# Nanobody design against a Desulfovibrio cation transporter

The starting design was a nanobody (VHH) that sat against helices and an adjoining loop of a cation transporter from Desulfovibrio. The target shown may be a single domain of that protein.

Target: MEMLSFARYVRSFIPGRVRVRHPALRKPAVASEARMRLEGMRGIQSVEVNTETGSALILYNAKELTQDELIAEGVVWARWLNTKG

Starting nanobody: EVQLVESGGGLVQAGGSLRLSCAASGRTFSIDTMGWFRQAPGKERTFVARIQVGGGNTYYADSVKGRFTISRDNAKNTVYLQMNSLKPEDTAIYYCAAHDRSSSPPGFSYWGQGTQVTVSS

This is the structural model for those sequences.
Amino acid sequence: MEMLSFARYVRSFIPGRVRVRHPALRKPAVASEARMRLEGMRGIQSVEVNTETGSALILYNAKELTQDELIAEGVVWARWLNTKG
Amino acid sequence: EVQLVESGGGLVQAGGSLRLSCAASGRTFSIDTMGWFRQAPGKERTFVARIQVGGGNTYYADSVKGRFTISRDNAKNTVYLQMNSLKPEDTAIYYCAAHDRSSSPPGFSYWGQGTQVTVSS
């Protein structure tokens, strides 16, 4: 159930790389906060946000951060982004 | 809450060294990661290094690998950034950051006020 609330925003998801799109990421303040919070977190290697499309590309170390852990965090992030909307 | 206070910034010649400190205080029980970011003039804030509180795992931005070392003193809730072989492009305000595992959304949610590092050629 919670997985589906995140999955609707996922454009691609393979080990080490996830791309998401959410309209709130088109707002520079939202994009900046998301990048600053995620960049450098355990397992996250880079976060690139394109505010023109609302797309974020997240590269991560799949040996440090499992897909299940990333999905669980993504559900919380999706909920937060929905409040920015 | 959690307060982060950076210190150790200053002016240094290229090739020199500085050690930054970040003292965490307050409700630090749930902090699981601490790190350093920097913001050069006219640029966005970017990642430098992080250290996991449990286990001590570290990760570095490519631009600082081999020159910077992050470490932590568990007894003092203090994290350090040893910066060696400094270059003018390392000039920035350096910010300490912390991840509280209960934060929403997840990610670094506590930030210090920053300490200036200036590297002259």
């Amino acid at each position: 159930m919670e997985m589906l609330s995140f999955a609707r925003y996922v454009r691609s998801f393979i080990p080490g790389r996830v791309r998401v799109r959410h309209p709130a990421l088109r707002k520079p303040a939202v994009a900046s906060e998301a990048r600053m919070r995620l960049e450098g977190m355990r397992g996250i290697q880079s976060v690139e946000v394109n505010t023109e499309t609302g797309s974020a590309l997240i590269l991560y170390n799949a040996k440090e951060l499992t897909q299940d852990e990333l999905i669980a965090e993504g559900v919380v992030w999706a909920r937060w982004l929905n409040t920015k909307g | 809450e959690v307060q982060l206070v950076e210190s150790g910034g200053g002016l240094v010649q290229a090739g020199g060294s500085l050690r930054l400190s970040c003292a965490a205080s307050g409700r630090t029980f749930s902090i699981d990661t601490m790190g350093w970011f920097r913001q050069a003039p006219g640029k966005e804030r970017t990642f430098v290094a992080r250290i996991q509180v449990g286990g001590g795992n570290t990760y570095y931005a490519d631009s600082v690998k081999g020159r910077f070392t992050i470490s932590r003193d568990n007894a003092k809730n203090t994290v350090y950034l040893q910066m060696n072989s400094l270059k003018p492009e390392d000039t920035a305000i350096y910010y300490c950051a912390a991840h509280d595992r209960s934060s929403s959304p997840p990610g670094f949610s506590y930030w210090g006020q920053g300490t200036q590092v200036t590297v002259s050629s």

Residues are numbered sequentially along each chain, without an antibody scheme. Every complex described here was modelled, and every binding outcome is a prediction drawn from those models rather than a measurement.

In the nanobody's CDR3, P105 and P106 lay against a target surface that included W77, while F108 covered target R37, G40 and M41. From CDR2, R50 hydrogen-bonded to the backbone of the target's G40–I44 loop and formed a salt bridge with target E64. The framework also took part: F37 and F47 met target E39, W111 rested on target M36, and E44 paired with target R35.

## 1. T33->I

The T33->I mutant was predicted to bind worse than the starting design. In CDR1, T33 had made no consistent contact with the target, and the isoleucine version could not be placed reliably. The swap traded a hydroxyl for more hydrocarbon, but the contacts did not explain the loss.

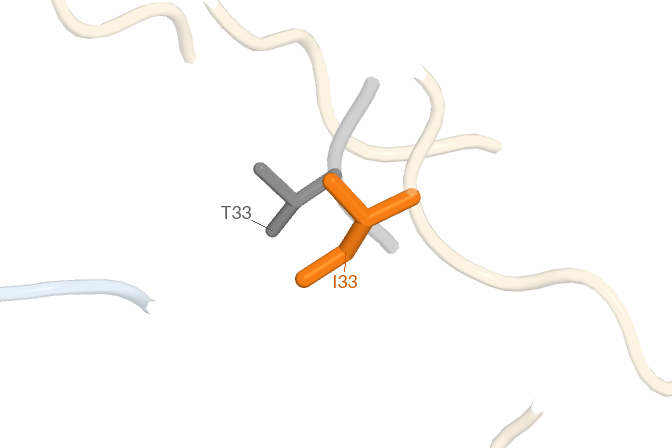
T33->I, with no target residue near enough to draw; close-ups show old side chains in gray, new ones in orange and target residues in blue. In every panel, a dashed line is a polar contact in that particular model; the discussion ignores those that don't recur across predictions.

## 2. R50->L/G107->Y

Predicted binding was worse with R50->L/G107->Y than with the starting design, and the model gave no dependable arrangement. Leucine could not reproduce R50's side-chain hydrogen bonds to the target loop or its salt bridge with target E64. Tyrosine added a ring where CDR3's G107 had only grazed target R37 and M41. Either swap could have been responsible.

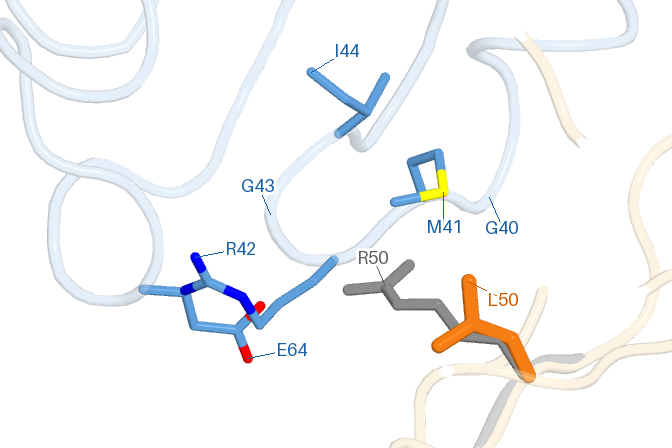
R50->L, overlaid on the earlier pose, beside target residues G40 through I44 and E64.

## 3. S109->V

Swapping S109->V in CDR3 gave a mutant predicted to bind worse than the start. S109 had been at the edge of the interface, just brushing target R37. Valine's branched side chain may have altered the loop's preferred shape, but without a trustworthy pose the cause stayed unclear.

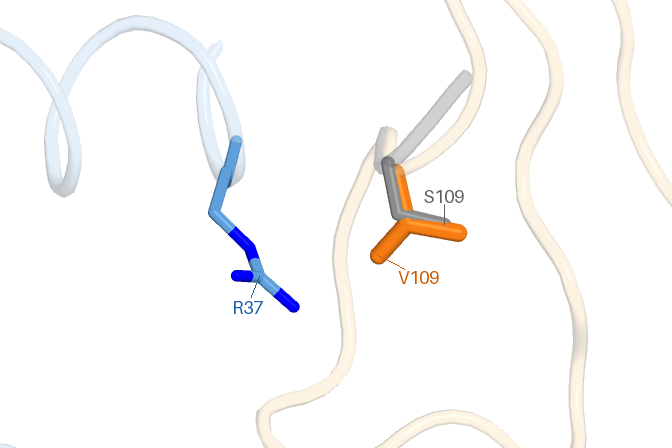
S109->V near target R37.

## 4. P106->Y/F108->W

The double mutant P106->Y/F108->W was expected to bind worse than the start. P106 had nestled against target E73, V76 and W77, and F108 had shared a backbone hydrogen bond with target R37. Larger rings may have crowded this part of CDR3, although the mutant's position was too uncertain to show it.

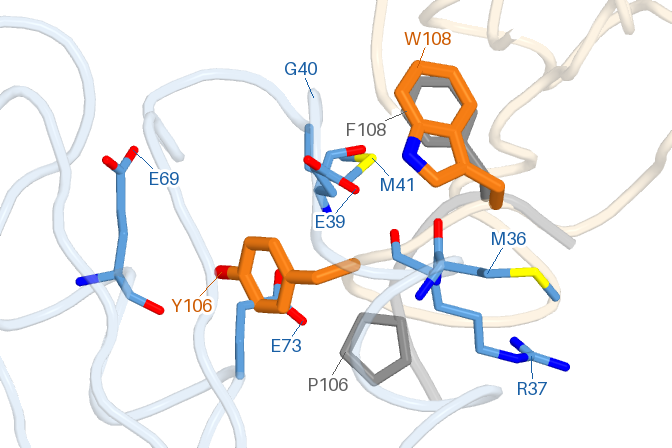
P106->Y/F108->W, overlaid on the earlier pose, with target residues including R37, G40, M41 and E73.

## 5. P106->G

On its own, P106->G made predicted binding worse than that of the start, with no well-defined complex. Glycine removed the ring that had touched target V76 and W77, and it freed a backbone that proline restrains. Together with mutant 4, this suggested that proline's compact, rigid shape suited the site.

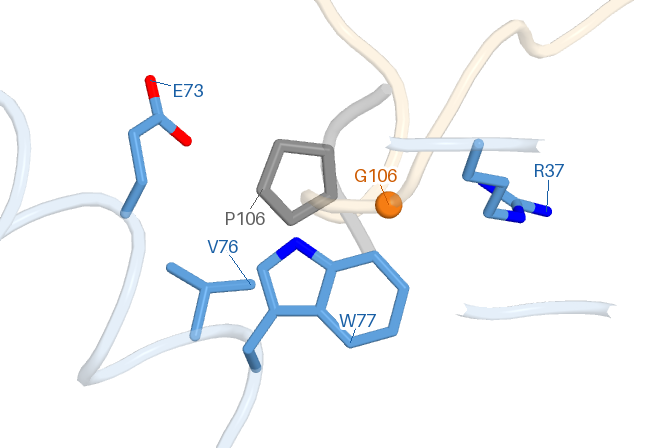
P106->G, overlaid on the earlier pose, with target R37, E73, V76 and W77.

## 6. R50->F

With R50->F, the nanobody was predicted to bind worse than the start and could not be positioned with confidence. Arginine had reached the backbone of target G40, M41 and I44. A rigid ring with no hydrogen-bond donor was probably a poor match for that polar surface.

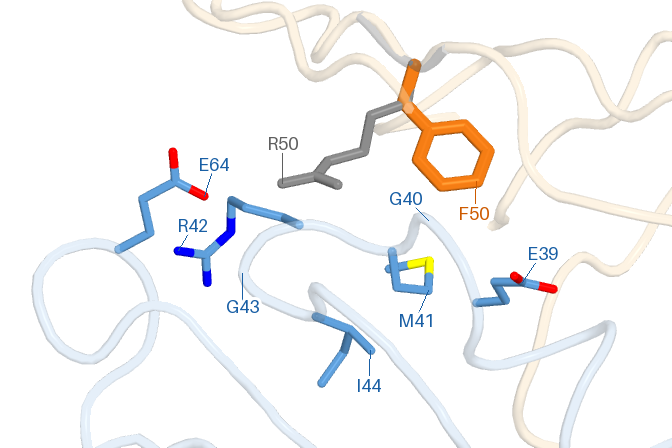
R50->F, overlaid on the earlier pose, with target residues E39 through I44 and E64.

## 7. S103->L/F108->L

The prediction for S103->L/F108->L was worse binding than the start. In CDR3, S103 had only skimmed target R37, whereas F108 had lain across target R37, G40 and M41. The swaps made a peripheral position greasy and removed a central aromatic ring. No reliable pose emerged, and their effects could not be separated.

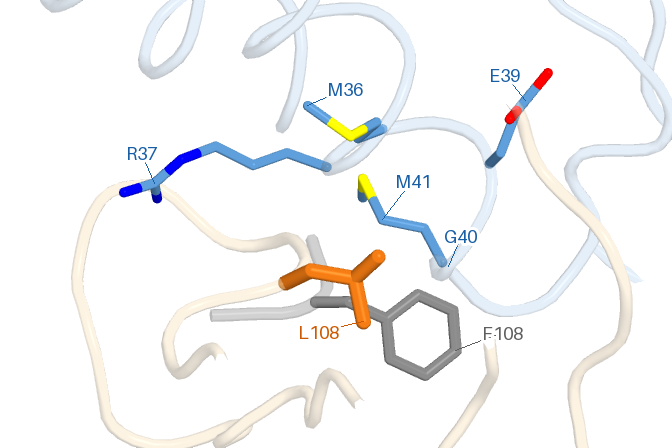
F108->L with target M36, R37, E39, G40 and M41.

## 8. G107->W/F108->E

G107->W/F108->E was predicted to bind worse, leaving the start as the best design so far. The mutant's placement was unresolved. Tryptophan may have been too large for the space at G107, and glutamate may have been costly to bury where F108 had covered target G40 and M41.

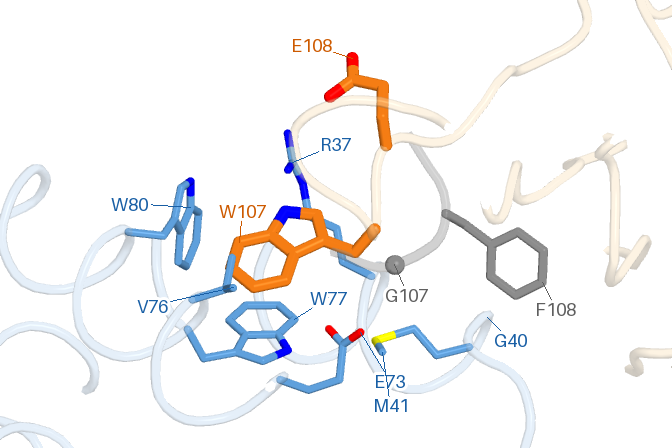
G107->W/F108->E with target residues including R37, M41, E73 and W77.

## 9. P105->E

The P105->E mutant was predicted to bind far better and became the best design so far. P105 had leaned on target R37, W77 and W80, with a backbone hydrogen bond to R37. Glutamate instead formed a salt bridge with that arginine, a plausible source of the gain.

Other contacts adjusted too. The backbone of binder P106 now bonded to target R37, binder E44 bonded to target S32, and binder F37 moved from target E39 to M36. Binder R50 lost its close fit against target M41 and R42.

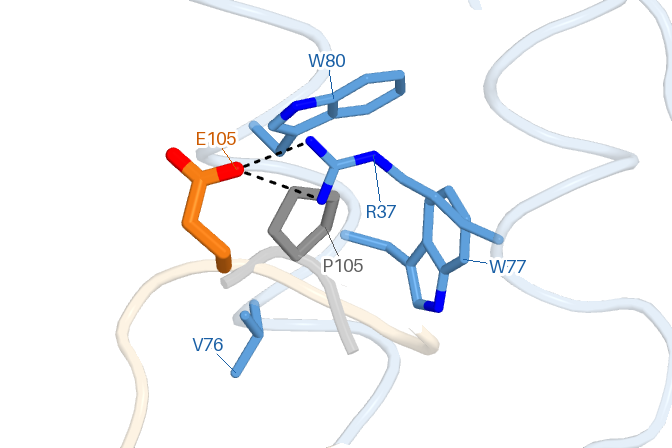
P105->E with target R37, V76, W77 and W80.

## 10. R50->Y/F108->I

Added to the E105 design, R50->Y/F108->I made predicted binding far worse, and no credible pose was found. R50 had touched target G40 and bonded to its backbone, while F108 had still covered target R37, G40 and M41. The ring at position 50 recalled mutant 6, but this pair alone could not assign the loss.

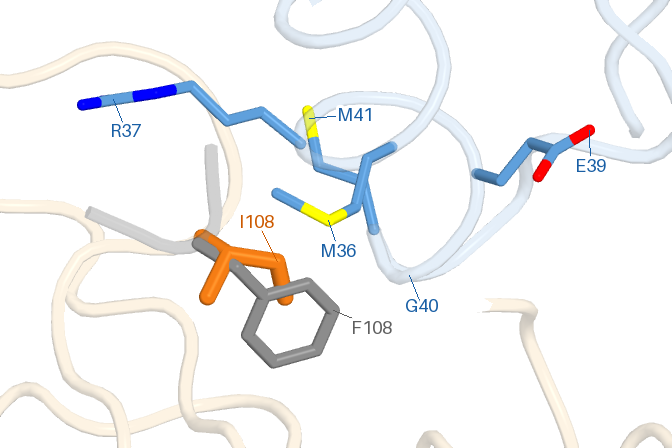
F108->I with target M36, R37, E39, G40 and M41.

## 11. R50->A/S104->T

R50->A/S104->T left predicted binding about the same and was not kept. Alanine still touched target G40, without arginine's hydrogen bond, and T104 in CDR3 brushed target V76 as lightly as serine had. Arginine thus seemed dispensable in this background, suggesting that leucine and the aromatic rings at position 50 may have brought ill-fitting bulk.

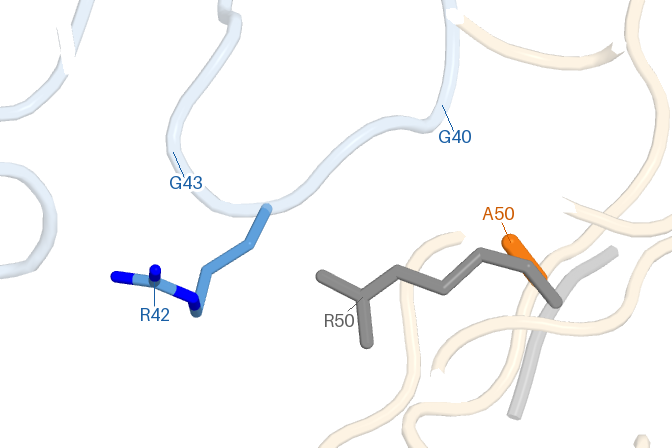
R50->A with target G40, R42 and G43.

## 12. G107->S

The single swap G107->S gave a mutant predicted to bind far worse than the E105 design. Glycine's backbone had hydrogen-bonded to target E73, whereas serine bonded to the backbone of target R37. Binder F108 lost its own backbone bond to R37, binder H99 left target M41 for E73, and binder R50 exchanged its bond to target G40 for contact with M41 and R42. Even a small side chain here apparently disturbed the seating of CDR3.

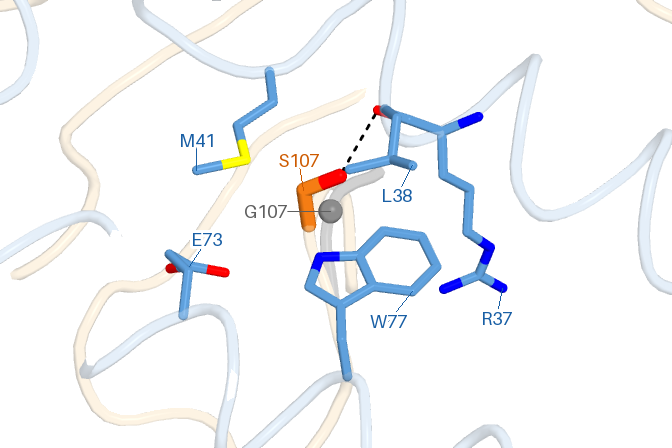
G107->S with target R37, L38, M41, E73 and W77.

## 13. F108->I

Alone, F108->I was predicted to bind about as well as the E105 design and was not carried forward. Isoleucine kept the backbone pairing with target R37 and the contact with G40, but no longer reached M41. Elsewhere, binder D32 gained a salt bridge with target R42, and R50's hydrogen bond moved from target G40 to E39. This tolerance pointed to R50->Y as the damaging swap in mutant 10.

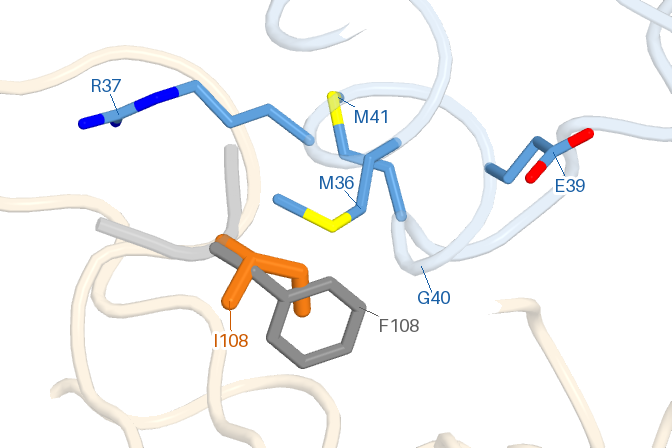
F108->I beside target M36, R37, E39, G40 and M41.

## 14. T33->I

In the E105 background, T33->I was predicted to bind better, making it the best design so far. Threonine had scarcely reached target M41, while the larger, nonpolar isoleucine settled against it, a likely benefit. Binder R45 gained a backbone hydrogen bond to target R35, and G107 lost its bond to target E73. The same swap had hurt in mutant 1, so its value apparently depended on the interface established with E105.

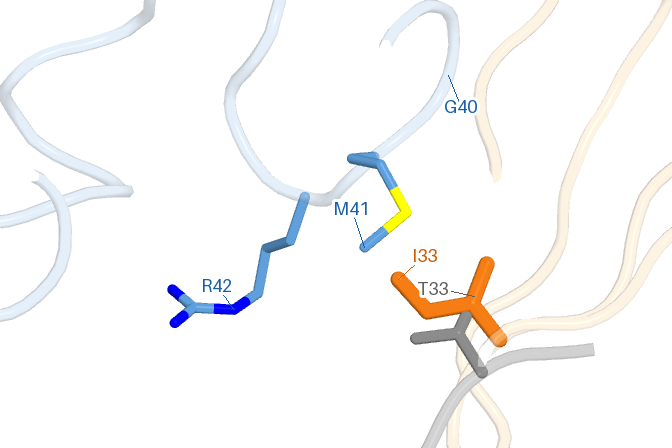
T33->I with target G40, M41 and R42.

## 15. G55->D/S109->V

Better binding was predicted when G55->D/S109->V was added to the I33/E105 design, and both swaps were kept. Neither glycine nor aspartate at CDR2 position 55 made lasting target contact, and V109 remained as marginal to target R37 as serine had been. Binder E105 gained contact with target W80, but the contacts offered little explanation. S109->V alone had been unfavorable in the starting design, and neither swap could be credited separately here.

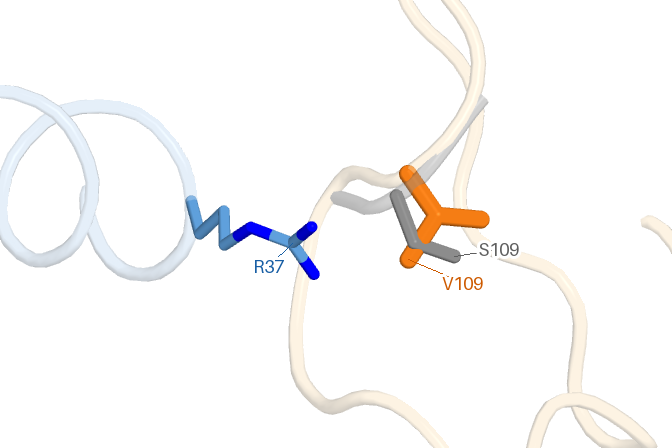
S109->V beside target R37.

## 16. Y59->F/F108->I

The Y59->F/F108->I mutant was predicted to bind better than mutant 15 and replaced it as the best design so far. In CDR2, Y59 had hydrogen-bonded to the backbone of target Q45; phenylalanine, lacking the hydroxyl, rested against that residue instead. I108 preserved F108's contacts with target R37, G40 and M41.

Binder I33 now also reached target R42, and binder F37 met target E39 and G40, while R50 let go of G40. Closer packing may explain the gain. F108->I had been neutral in mutant 13, but the background had since changed, so Y59->F could not take sole credit.

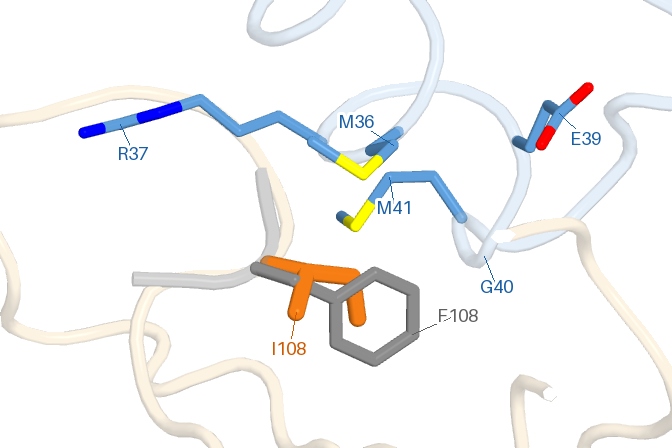
F108->I among target M36, R37, E39, G40 and M41.

## 17. Q52->L/E105->R

With Q52->L/E105->R, predicted binding was far worse than for mutant 16, and the swaps were dropped. L52 in CDR2 touched target R42 as glutamine had. R105, however, lost glutamate's salt bridge to target R37 and its contact with W80. The nanobody shifted, and R50's bonds to the backbone of target E39 and M41 disappeared. Repulsion between R105 and target R37 was a likely cause, although that swap was not tested alone.

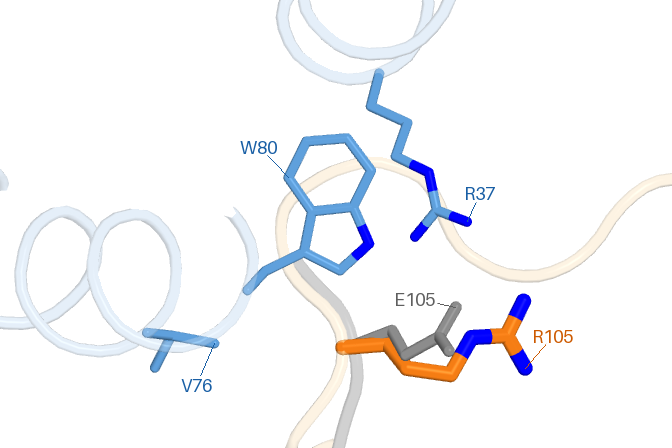
E105->R with target R37, V76 and W80.

## The best design and what the target favored

The best design overall was mutant 16, carrying T33->I/G55->D/Y59->F/P105->E/F108->I/S109->V. It was predicted to bind far better than the start, with a confidently modelled interface.

Final nanobody: EVQLVESGGGLVQAGGSLRLSCAASGRTFSIDIMGWFRQAPGKERTFVARIQVGDGNTFYADSVKGRFTISRDNAKNTVYLQMNSLKPEDTAIYYCAAHDRSSSEPGIVYWGQGTQVTVSS

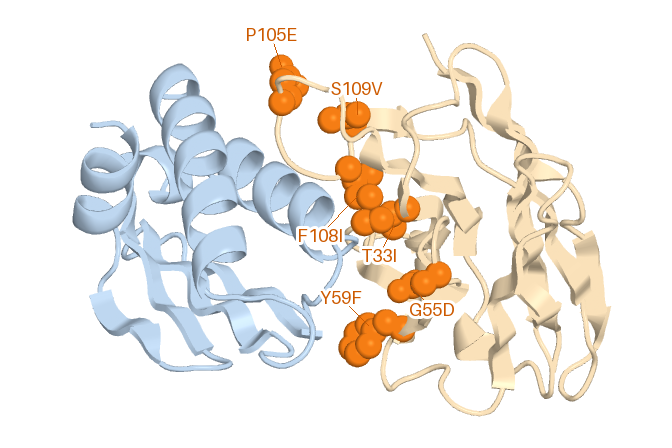
The whole final complex, with the target in pale blue, the nanobody in pale orange and side chains that differ from the start as orange spheres.

Above all, the predictions favored glutamate at binder position 105, opposite target R37. Around it, they favored proline at 106 against target V76 and W77, glycine at 107, and phenylalanine or isoleucine at 108, with its backbone paired to target R37. Once E105 was present, nonpolar I33 suited target M41. F59 lay against target Q45, but like D55 and V109 it was only tested in combination. Binder framework residues F37, E44, R45, F47 and W111 met the target's S32–G40 stretch and were never varied.

At binder position 50, arginine supplied hydrogen bonds to the target backbone, and alanine appeared tolerable. The predictions argued against aromatic rings there, against replacing P106 or G107, and probably against a positive charge at 105.